# Shaping an antibody Fv against a HalOD1 domain

A glutamate closes a short helical turn on the HalOD1 output domain-containing protein from Natronomonas, right after a proline and an isoleucine. The site around it mixes acidic side chains with the hydrophobic face of a longer helix. The binder is an antibody Fv. Every structure and outcome here is computed by a prediction model rather than measured in an assay.

Target sequence: MGDSVLTRSGGTDSLTTSLILEIAEEEGVDPIELSPPLNTVIDLDGLKALFCDSKDGFVRVEFTYAGHLITIEGDENVHIEVA

Starting design: VH: QVQLVQSGAEVKKPGSSVKVSCKASGYTITKYSIHWVRQAPGQGLEWIGYISLKHGRIEYNQKFKDKATITADESTNTAYMELSSLRSEDTAVYYCARYNLRNDYWGQGTLVTVSS VL: DIQMTQSPSTLSASVGDRVTITCSASSSDTIVHWYQQKPGKAPKLLIYTASRLASGVPARFSGSGSGTEFTLTISSLQPDDFATYYCHQALSLPRTFGQGTKVEVK

Modelled complex:
């Protein structure tokens, strides 16, 4: 079970990198081996816009990738869970 | 206990080919991918490609797509890389590596020298 | 391809010095590792994912950075640390390395 917590002020690179690392850790592989490319399954710019701008509202996104259920949610702190 | 052992140094003539082996022990090569990296004399490191038997996937750096052929044999727990149409600029040490997130394991390197 | 640019190319230092090596990536969406290599030997992983210490690596090594700028620091250089260091981007194909930084005796 992979979890991580971010602050929204941590920037867009931190969200994408943390998401990829959590998935790779759950898969037991090097991140470069993840397939298909994550950006073909979910709009990464869209995710960044939802979680990494200065808005204060609570947001929750769920999607599946490579057989994992991925949950990204939070307000000031963003929680990433890969199951 | 994880170990990658590569075949010995090769001296080759231009136009020939060479097949470098990388025998894994301490795990089965169906579980983790094997990557190939080269280093020309006095130069930096350059990634060639990988094979994943787990996912049925082989990927190449475009620079090496017409030069290198990566294969694996599960029954001998061995990965291979064949270099074709050798030229002097293919002279390098070639490494195999198993990349994990927290650990990686490298073969000892195989020097391929191409000279006439 | 993500280009990794290291600085400096060569660094002269003495035992006990604090050594800092930098690496700049051409794209902000990357994962950076640091490797040490001694002549005739395979590279050895020091730091993974910018800041995490690999197994068995001494605590005098540390990494930091995010976005496009990354640093490897050796807090007090030891005789065993004279080597060449590479940063490495490990997110996008093809995997790419910086050109290397040789740390040599002053």
């Amino acid at each position: 079970m992979g979890d991580s917590v971010l602050t929204r002020s941590g920037g867009t690179d931190s969200l994408t990198t943390s998401l990829i690392l959590e998935i790779a850790e759950e898969e037991g592989v090097d991140p470069i081996e993840l397939s298909p490319p994550l950006n073909t399954v979910i709009d990464l710019d869209g995710l960044k816009a939802l979680f990494c701008d200065s808005k204060d509202g609570f947001v929750r996104v769920e999607f599946t990738y490579a057989g994992h259920l991925i949950t990204i949610e939070g307000d000031e702190n963003v929680h990433i869970e890969v199951a | 206990q994880v170990q990658l052992v590569q075949s010995g140094a090769e001296v080759k003539k231009p136009g020939s080919s060479v097949k470098v082996s990388c025998k894994a022990s301490g795990y089965t090569i169906t579980k983790y991918s094997i990557h190939w990296v080269r280093q020309a004399p006095g130069q930096g490191l350059e990634w060639i490609g990988y094979i994943s038997l787990k996912h049925g996937r082989i990927e190449y750096n475009q620079k090496f797509k017409d030069k290198a052929t990566i294969t694996a044999d599960e029954s001998t727990n061995t990965a291979y890389m064949e270099l074709s149409s050798l030229r002097s600029e293919d002279t390098a040490v070639y490494y195999c590596a198993r990349y994990n997130l927290r650990n990686d394991y490298w073969g000892q390197g195989t020097l391929v020298t191409v000279s006439s | 391809d993500i280009q990794m640019t290291q600085s400096p190319s060569t660094l002269s230092a003495s035992v006990g010095d604090r050594v800092t090596i930098t690496c700049s990536a051409s794209s902000s969406d990357t994962i950076v590792h640091w490797y040490q290599q001694k002549p005739g030997k395979a590279p050895k992983l020091l730091i993974y994912t910018a800041s995490r210490l690999a197994s068995g690596v001494p605590a005098r090594f540390s990494g930091s950075g995010s976005g496009t700028e990354f640093t490897l620091t050796i807090s007090s250089l030891q005789p065993d640390d004279f080597a060449t260091y590479y940063c490495h981007q490990a997110l996008s194909l093809p995997r790419t390395f910086g050109q290397g930084t040789k740390v040599e005796v002053k």

Binder residues carry HC (heavy chain) or LC (light chain) and are numbered sequentially along each chain. Residues without a prefix belong to the target. At the start, HC S33 and HC Y50 meet that glutamate, E33, while HC R102 pairs with E25 and LC R95 with D30.

## Step 1: LC D29E and LC T30V

In the LC D29E, LC T30V variant, predicted recognition of the target is about equal to that of the starting design. In CDR-L1, LC D29 forms a salt bridge with K48 but lies near the like-charged D13. Glutamate loses the bridge and stays near D13. LC position 30 has no steady contact with either side chain. Neither mutation is kept.

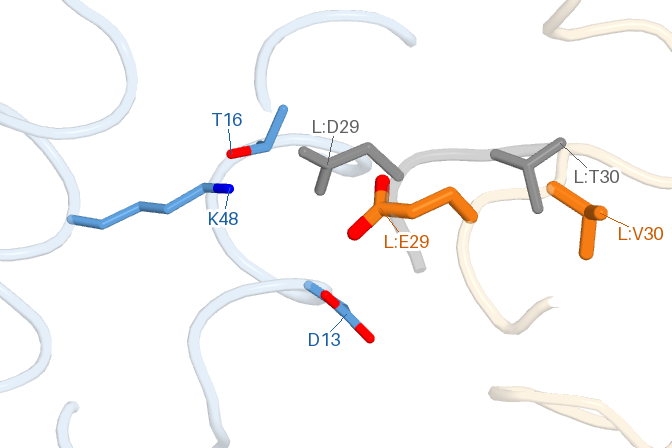
LC D29E and LC T30V with target D13, T16 and K48, showing old side chains in gray, new ones in orange and target residues in blue. The close-ups each come from a single predicted structure, whose polar contacts are dashed; the text goes by what most predictions agree on, which may be fewer bonds.

## Step 2: HC L101V and LC L91F

With HC L101V and LC L91F, the binder is predicted to bind about as strongly as the starting design. In CDR-H3, HC L101 rests against E25 and P31, and the shorter valine trades P31 for L21. In CDR-L3, LC L91 contacts I20, whereas phenylalanine only grazes I32. HC Y32 gains G28 and HC H35 gains E33, so gains and losses may cancel. The starting design stays.

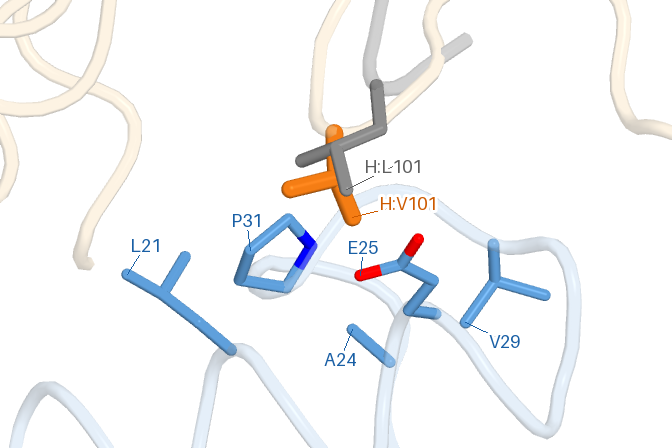
HC L101V with target L21, A24, E25, V29 and P31.

## Step 3: HC S52D, HC L101V and LC L91F

The computed outcome of HC S52D, HC L101V and LC L91F for target engagement is essentially no change. In CDR-H2, HC S52 has no steady contact, and aspartate just brushes E33. This time HC V101 covers A24, E25 and P31, and LC F91 lies against T16 and I20. Both nonpolar replacements appear to fit, but the set is not kept.

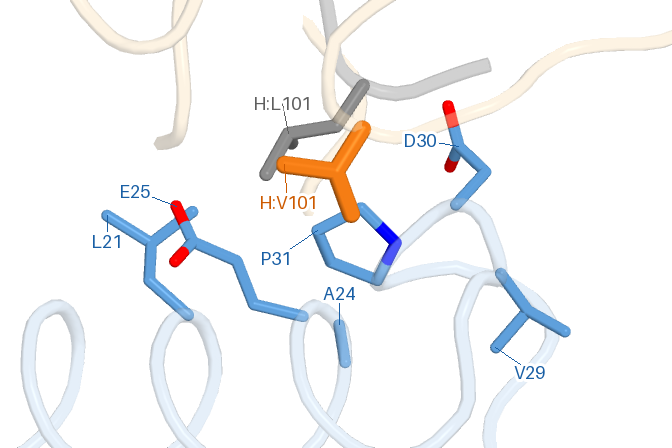
HC L101V with target L21, A24, E25, V29, D30 and P31.

## Step 4: HC S33A, HC Y99K and LC D29E

In the HC S33A, HC Y99K, LC D29E variant, predicted recognition improves over the starting design. In CDR-H1, HC A33 hydrogen bonds to E33 through its backbone, replacing the bond from serine. HC Y99 in CDR-H3 leans on D30, while lysine scarcely reaches it. LC E29 gives up K48 and presses against D13.

The pose shifts: HC Y32 gains E33, HC Y50 gains I32, HC L101 trades P31 for A24, LC I31 leaves P31 and LC L91 leaves I20. Extra positive charge may suit this acidic site, but no mutation can be credited alone. All three carry forward in the best design so far.

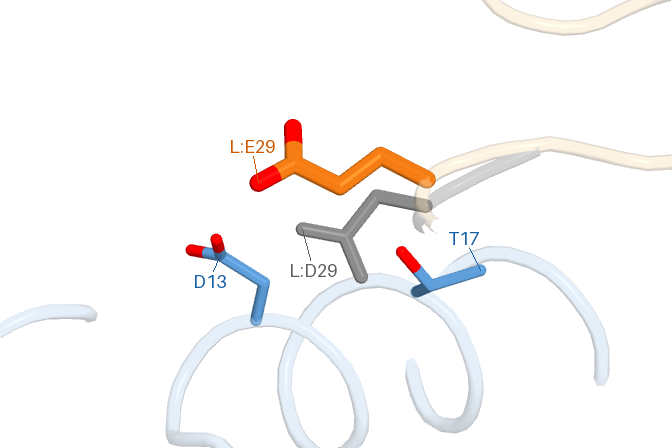
LC D29E with target D13 and T17, the old binder laid onto the new pose.

## Step 5: HC Y50W and HC R102Y

Carrying HC Y50W and HC R102Y, the binder is predicted to bind far more weakly than the best design so far. HC Y50 in CDR-H2 sits against I32, and HC R102 in CDR-H3 hydrogen bonds to the E25 backbone. The variant has no reliable modelled placement. Tryptophan may crowd I32, and tyrosine removes a positive charge beside an acid. Both are dropped.

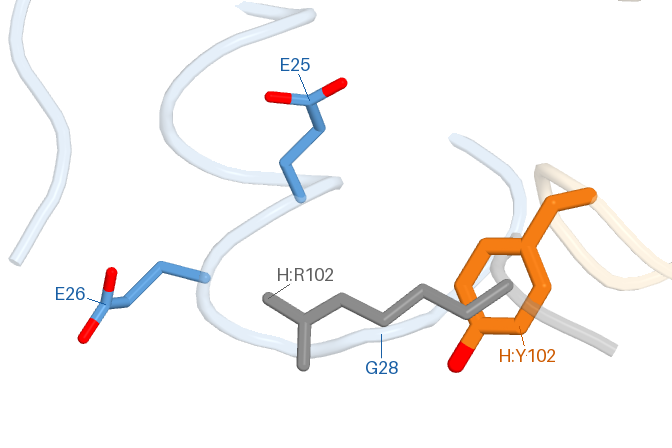
HC R102Y with target E25, E26 and G28.

## Step 6: HC R102S and LC T49W

The computed outcome of HC R102S and LC T49W is a large loss of engagement. Serine is probably too short to replace the arginine's bond to the E25 backbone, and tryptophan puts a bulky ring where LC T49, in CDR-L2, touches L21. The complex cannot be modelled with confidence. Two large losses now share the removal of HC R102, which suggests that it matters without isolating it. Neither mutation stays.

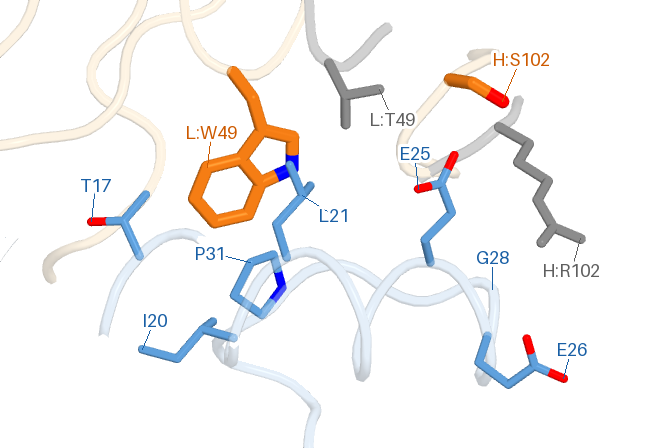
LC T49W and HC R102S with target T17, I20, L21, E25, E26, G28 and P31.

## Step 7: HC Y32K and LC R95H

In the HC Y32K, LC R95H variant, predicted recognition is far poorer than in the best design so far. The mutations replace a CDR-H1 ring lying against E33 and a CDR-L3 arginine paired with D30. With no dependable pose for the variant, the contacts cannot say which is responsible. The step 4 design stands.

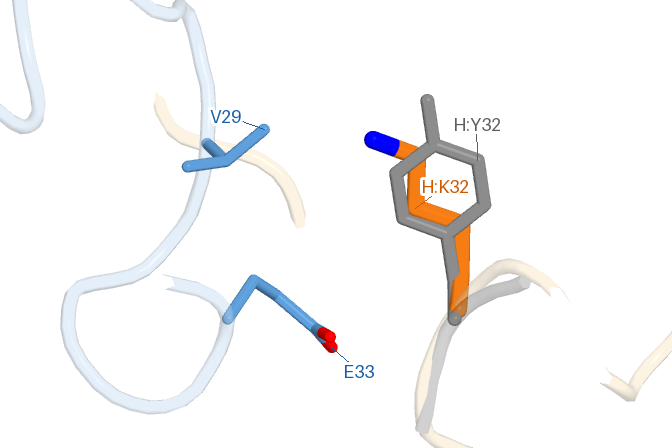
HC Y32K with target V29 and E33, the variant laid onto the earlier design's pose.

## Step 8: LC E29R and LC Y48M

With LC E29R and LC Y48M, binding is expected to be much weaker than for the best design so far. LC E29 sits against D13, so arginine looks like a natural charge match. Methionine, meanwhile, removes a framework ring that contacts E25. No credible pose emerges, and any benefit of the charge reversal stays hidden. The pair is discarded.

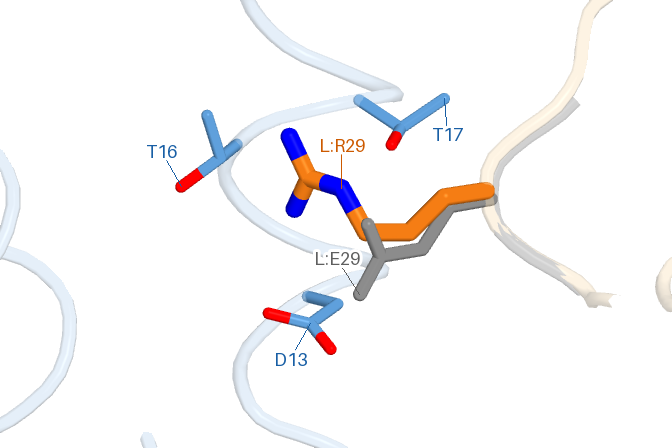
LC E29R with target D13, T16 and T17, the variant laid onto the earlier design's pose.

## Step 9: HC Y32H, LC I31F and LC Y48M

The modelled outcome of HC Y32H, LC I31F and LC Y48M is a steep loss of engagement. HC Y32 contacts E33, LC I31 in CDR-L1 contacts L21, and LC Y48 contacts E25. The variant cannot be placed reliably. Phenylalanine may be too large beside L21, although the other two positions also change in earlier large losses. Nothing is kept.

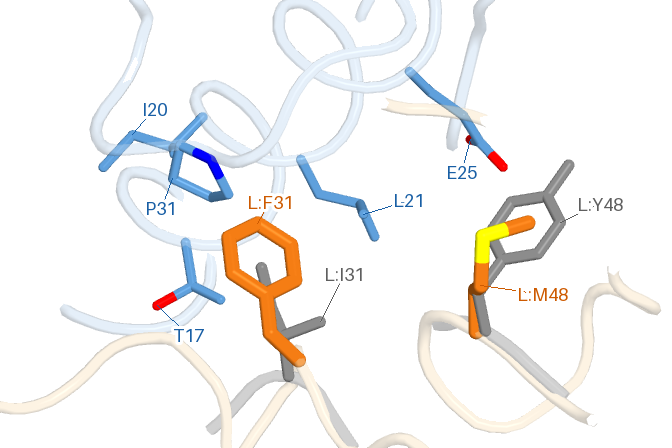
LC I31F and LC Y48M with target T17, I20, L21, E25 and P31, the variant laid onto the earlier design's pose.

## Step 10: LC L91F and LC R95S

In the LC L91F, LC R95S variant, predicted recognition improves over the best design so far. LC L91 touches T17 and P31, while phenylalanine spreads over T16, T17 and I20 on the longer helix. LC S95 gives up the D30 salt bridge and only skims I32, so that bridge appears dispensable.

The pose moves again. HC H35 now hydrogen bonds to E33, HC A33 swaps its backbone bond for packing, HC Y32 leaves E33 and HC L101 leaves V29. LC L91F brings no gain in the combinations of steps 2 and 3, so it may need this pose or the room serine leaves. Both mutations carry forward.

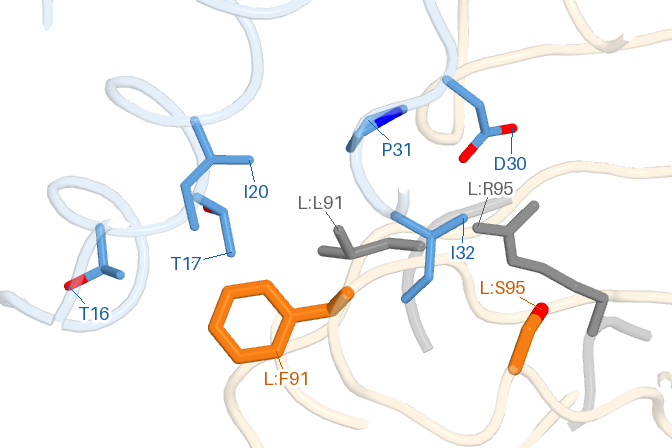
LC L91F and LC R95S with target T16, T17, I20, D30, P31 and I32.

## Step 11: HC Y50I and LC T49L

Given HC Y50I and LC T49L, the binder is predicted to bind more weakly than the best design so far. HC Y50 now lies against E33, which isoleucine hardly reaches. LC L49 keeps the threonine's contact with L21, and HC R57 gains a bond to the E33 backbone. The missing ring is the likelier cost. The step 10 design stays.

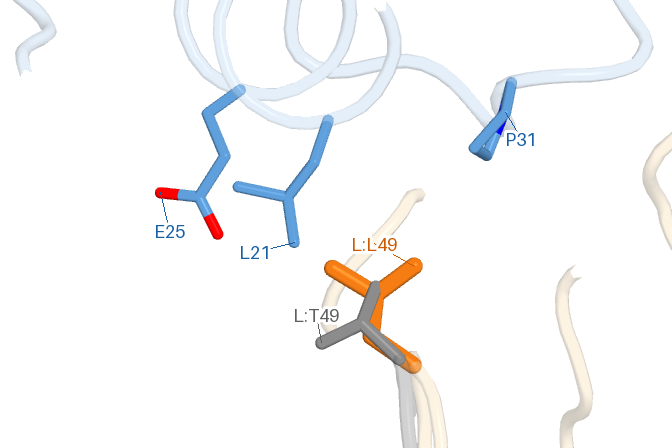
LC T49L with target L21, E25 and P31.

## Step 12: HC A33Q and HC L101M

The computed outcome of HC A33Q and HC L101M is a loss of engagement. Glutamine keeps the alanine's contact with E33 and adds a bond to its backbone. Methionine holds A24 and E25, trades P31 for V29 and bonds backbone to backbone with G28.

LC H33 and LC A90 gain contacts around D30, but HC K99 leaves it, and salt bridges break between HC R102 and E25 and between HC K54 and E27. These losses may outweigh the new hydrogen bonds. Both mutations are dropped.

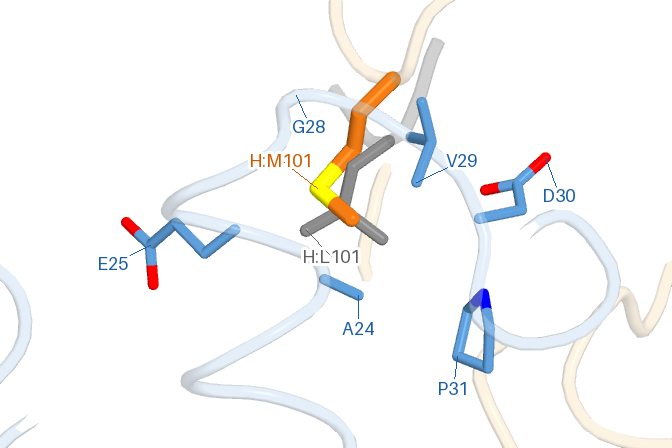
HC L101M with target A24, E25, G28, V29, D30 and P31.

## Step 13: HC N100Y, HC L101T and LC S95Y

In the HC N100Y, HC L101T, LC S95Y variant, predicted recognition is far poorer than in the best design so far. Tyrosines replace small residues that lightly touch G28 and I32, respectively, and polar threonine replaces the leucine over A24, E25 and P31. No trustworthy pose results. Crowding and lost hydrophobic contact are both plausible, and the set is rejected.

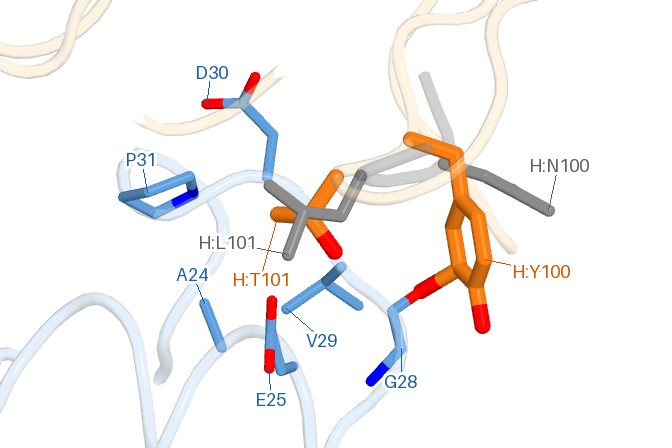
HC L101T and HC N100Y with target A24, E25, G28, V29, D30 and P31.

## Step 14: HC K99R, HC L101Y and LC E29D

With HC K99R, HC L101Y and LC E29D, binding is expected to be weaker than for the best design so far. Arginine preserves the lysine's packing and salt bridge with D30. HC Y101 touches E25 and G28 but loses A24 and P31. LC D29 keeps the K48 salt bridge that glutamate makes in this pose, yet loses the T16 hydrogen bond and withdraws from D13. The latter two mutations seem the likelier costs, and none is kept.

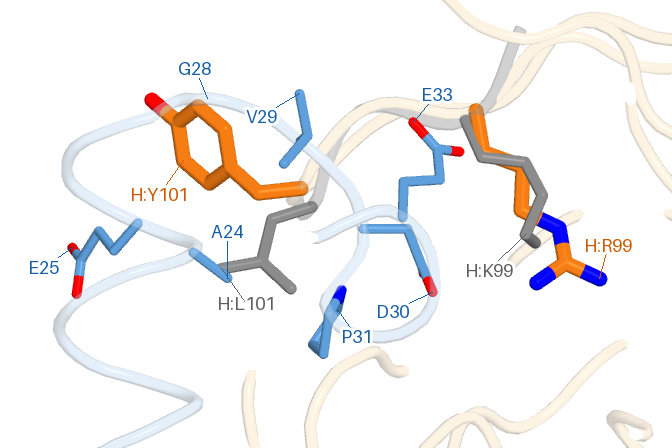
HC L101Y and HC K99R with target A24, E25, G28, V29, D30, P31 and E33.

## Step 15: HC L101W and LC I31L

The modelled outcome of HC L101W and LC I31L is a loss of engagement. Tryptophan retains only E25, losing A24 and P31 as tyrosine does, which suggests that large rings fit poorly here. LC L31 keeps T17, I20 and P31 but loses L21. HC K54 trades its E27 salt bridge for a bond to the backbone, and HC H55 leaves S35. The step 10 design stands.

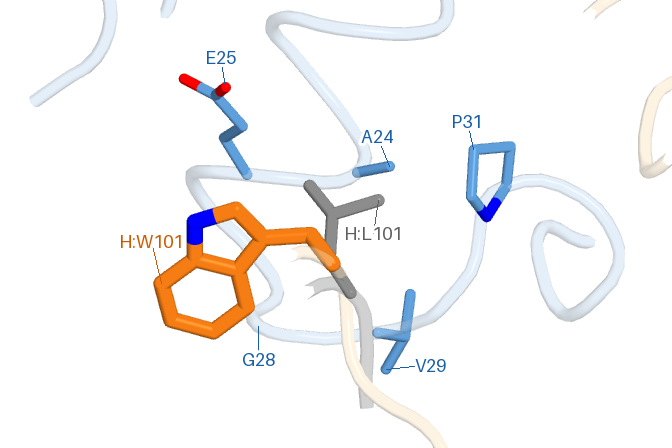
HC L101W with target A24, E25, G28, V29 and P31.

## Step 16: HC Y50F and LC I31T

In the HC Y50F, LC I31T variant, predicted recognition improves over the best design so far. Phenylalanine keeps the ring against E33 and adds I32, so the hydroxyl seems unnecessary. The smaller LC T31 keeps L21 while releasing T17, I20 and P31, perhaps making room for LC F91.

HC R57 exchanges its S35 bond for bonds to the I32 and E33 backbone, and HC L101 gains G28. HC K54 loses its E27 salt bridge and HC K99 its packing on D30. The mutations share the credit, and both carry forward.

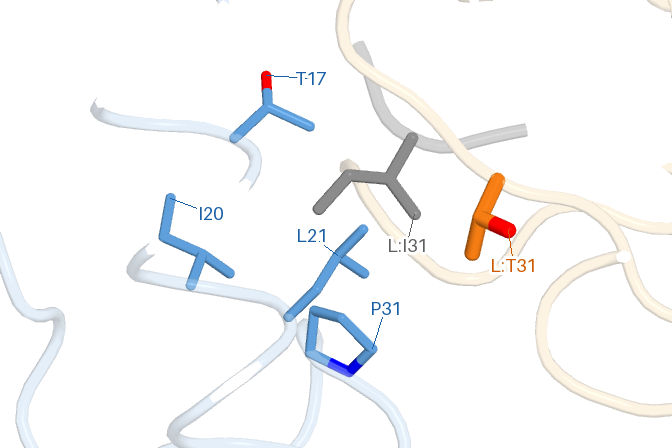
LC I31T with target T17, I20, L21 and P31.

## Step 17: LC R52K and LC F91Y

With LC R52K and LC F91Y, the binder is predicted to bind about as strongly as the best design so far. Lysine preserves the CDR-L2 arginine's salt bridge with E25. Tyrosine covers T17, I20, L21 and P31 just as phenylalanine does, and adds a hydrogen bond to T17 with no evident benefit. Neither is kept.

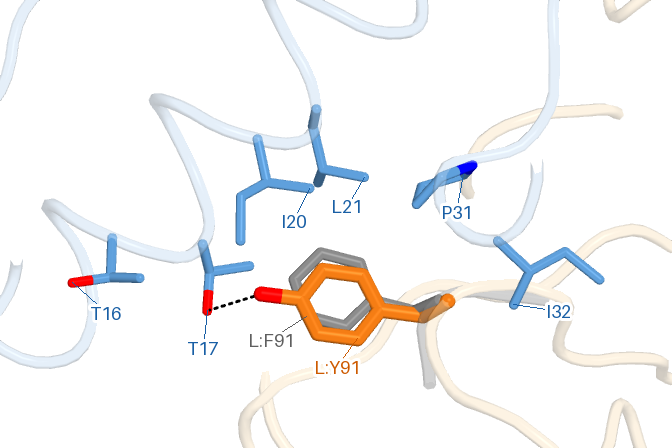
LC F91Y with target T16, T17, I20, L21, P31 and I32.

## What the target wants

The overall best is the step 16 design, carrying HC S33A, HC Y50F, HC Y99K, LC D29E, LC I31T, LC L91F and LC R95S. It is predicted to bind far better than the start, with a moderately confident modelled interface.

Final design: VH: QVQLVQSGAEVKKPGSSVKVSCKASGYTITKYAIHWVRQAPGQGLEWIGFISLKHGRIEYNQKFKDKATITADESTNTAYMELSSLRSEDTAVYYCARKNLRNDYWGQGTLVTVSS VL: DIQMTQSPSTLSASVGDRVTITCSASSSETTVHWYQQKPGKAPKLLIYTASRLASGVPARFSGSGSGTEFTLTISSLQPDDFATYYCHQAFSLPSTFGQGTKVEVK

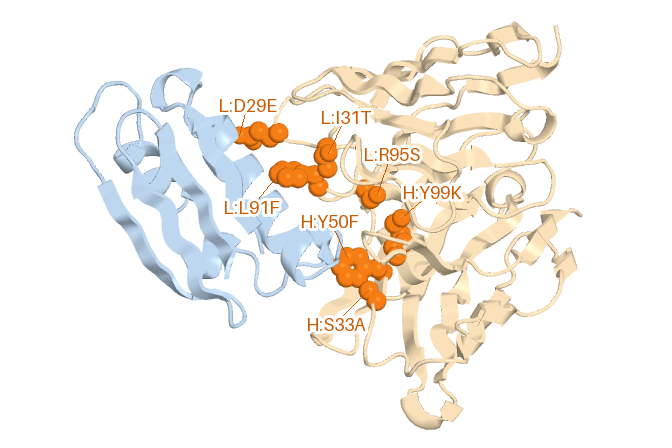
The whole final complex, target in pale blue and binder in pale orange, with side chains that differ from the start as orange spheres.

The predictions favor phenylalanine or tyrosine at LC 91 over the patch of T17, I20, L21 and P31, with a small LC T31 against L21. Around I32 and E33, they favor a phenyl ring at HC 50, alanine at HC 33 and a hydrogen bond from HC H35. HC R57 and LC A90 bond to the backbone of this stretch, and LC L93 covers I32.

At E25, they favor positive charge from HC R102 and from arginine or lysine at LC 52, beside a medium aliphatic residue at HC 101. Not every acid needs a counter-charge: D30 takes a hydrogen bond from LC H33, and LC E29 is tolerated beside D13.

The predictions disfavor variants that remove HC R102 or LC Y48, put isoleucine or tryptophan at HC 50, or add large rings at HC 101, LC 31, LC 49 or LC 95. Each of these changes comes with other mutations, so the warnings are inferences.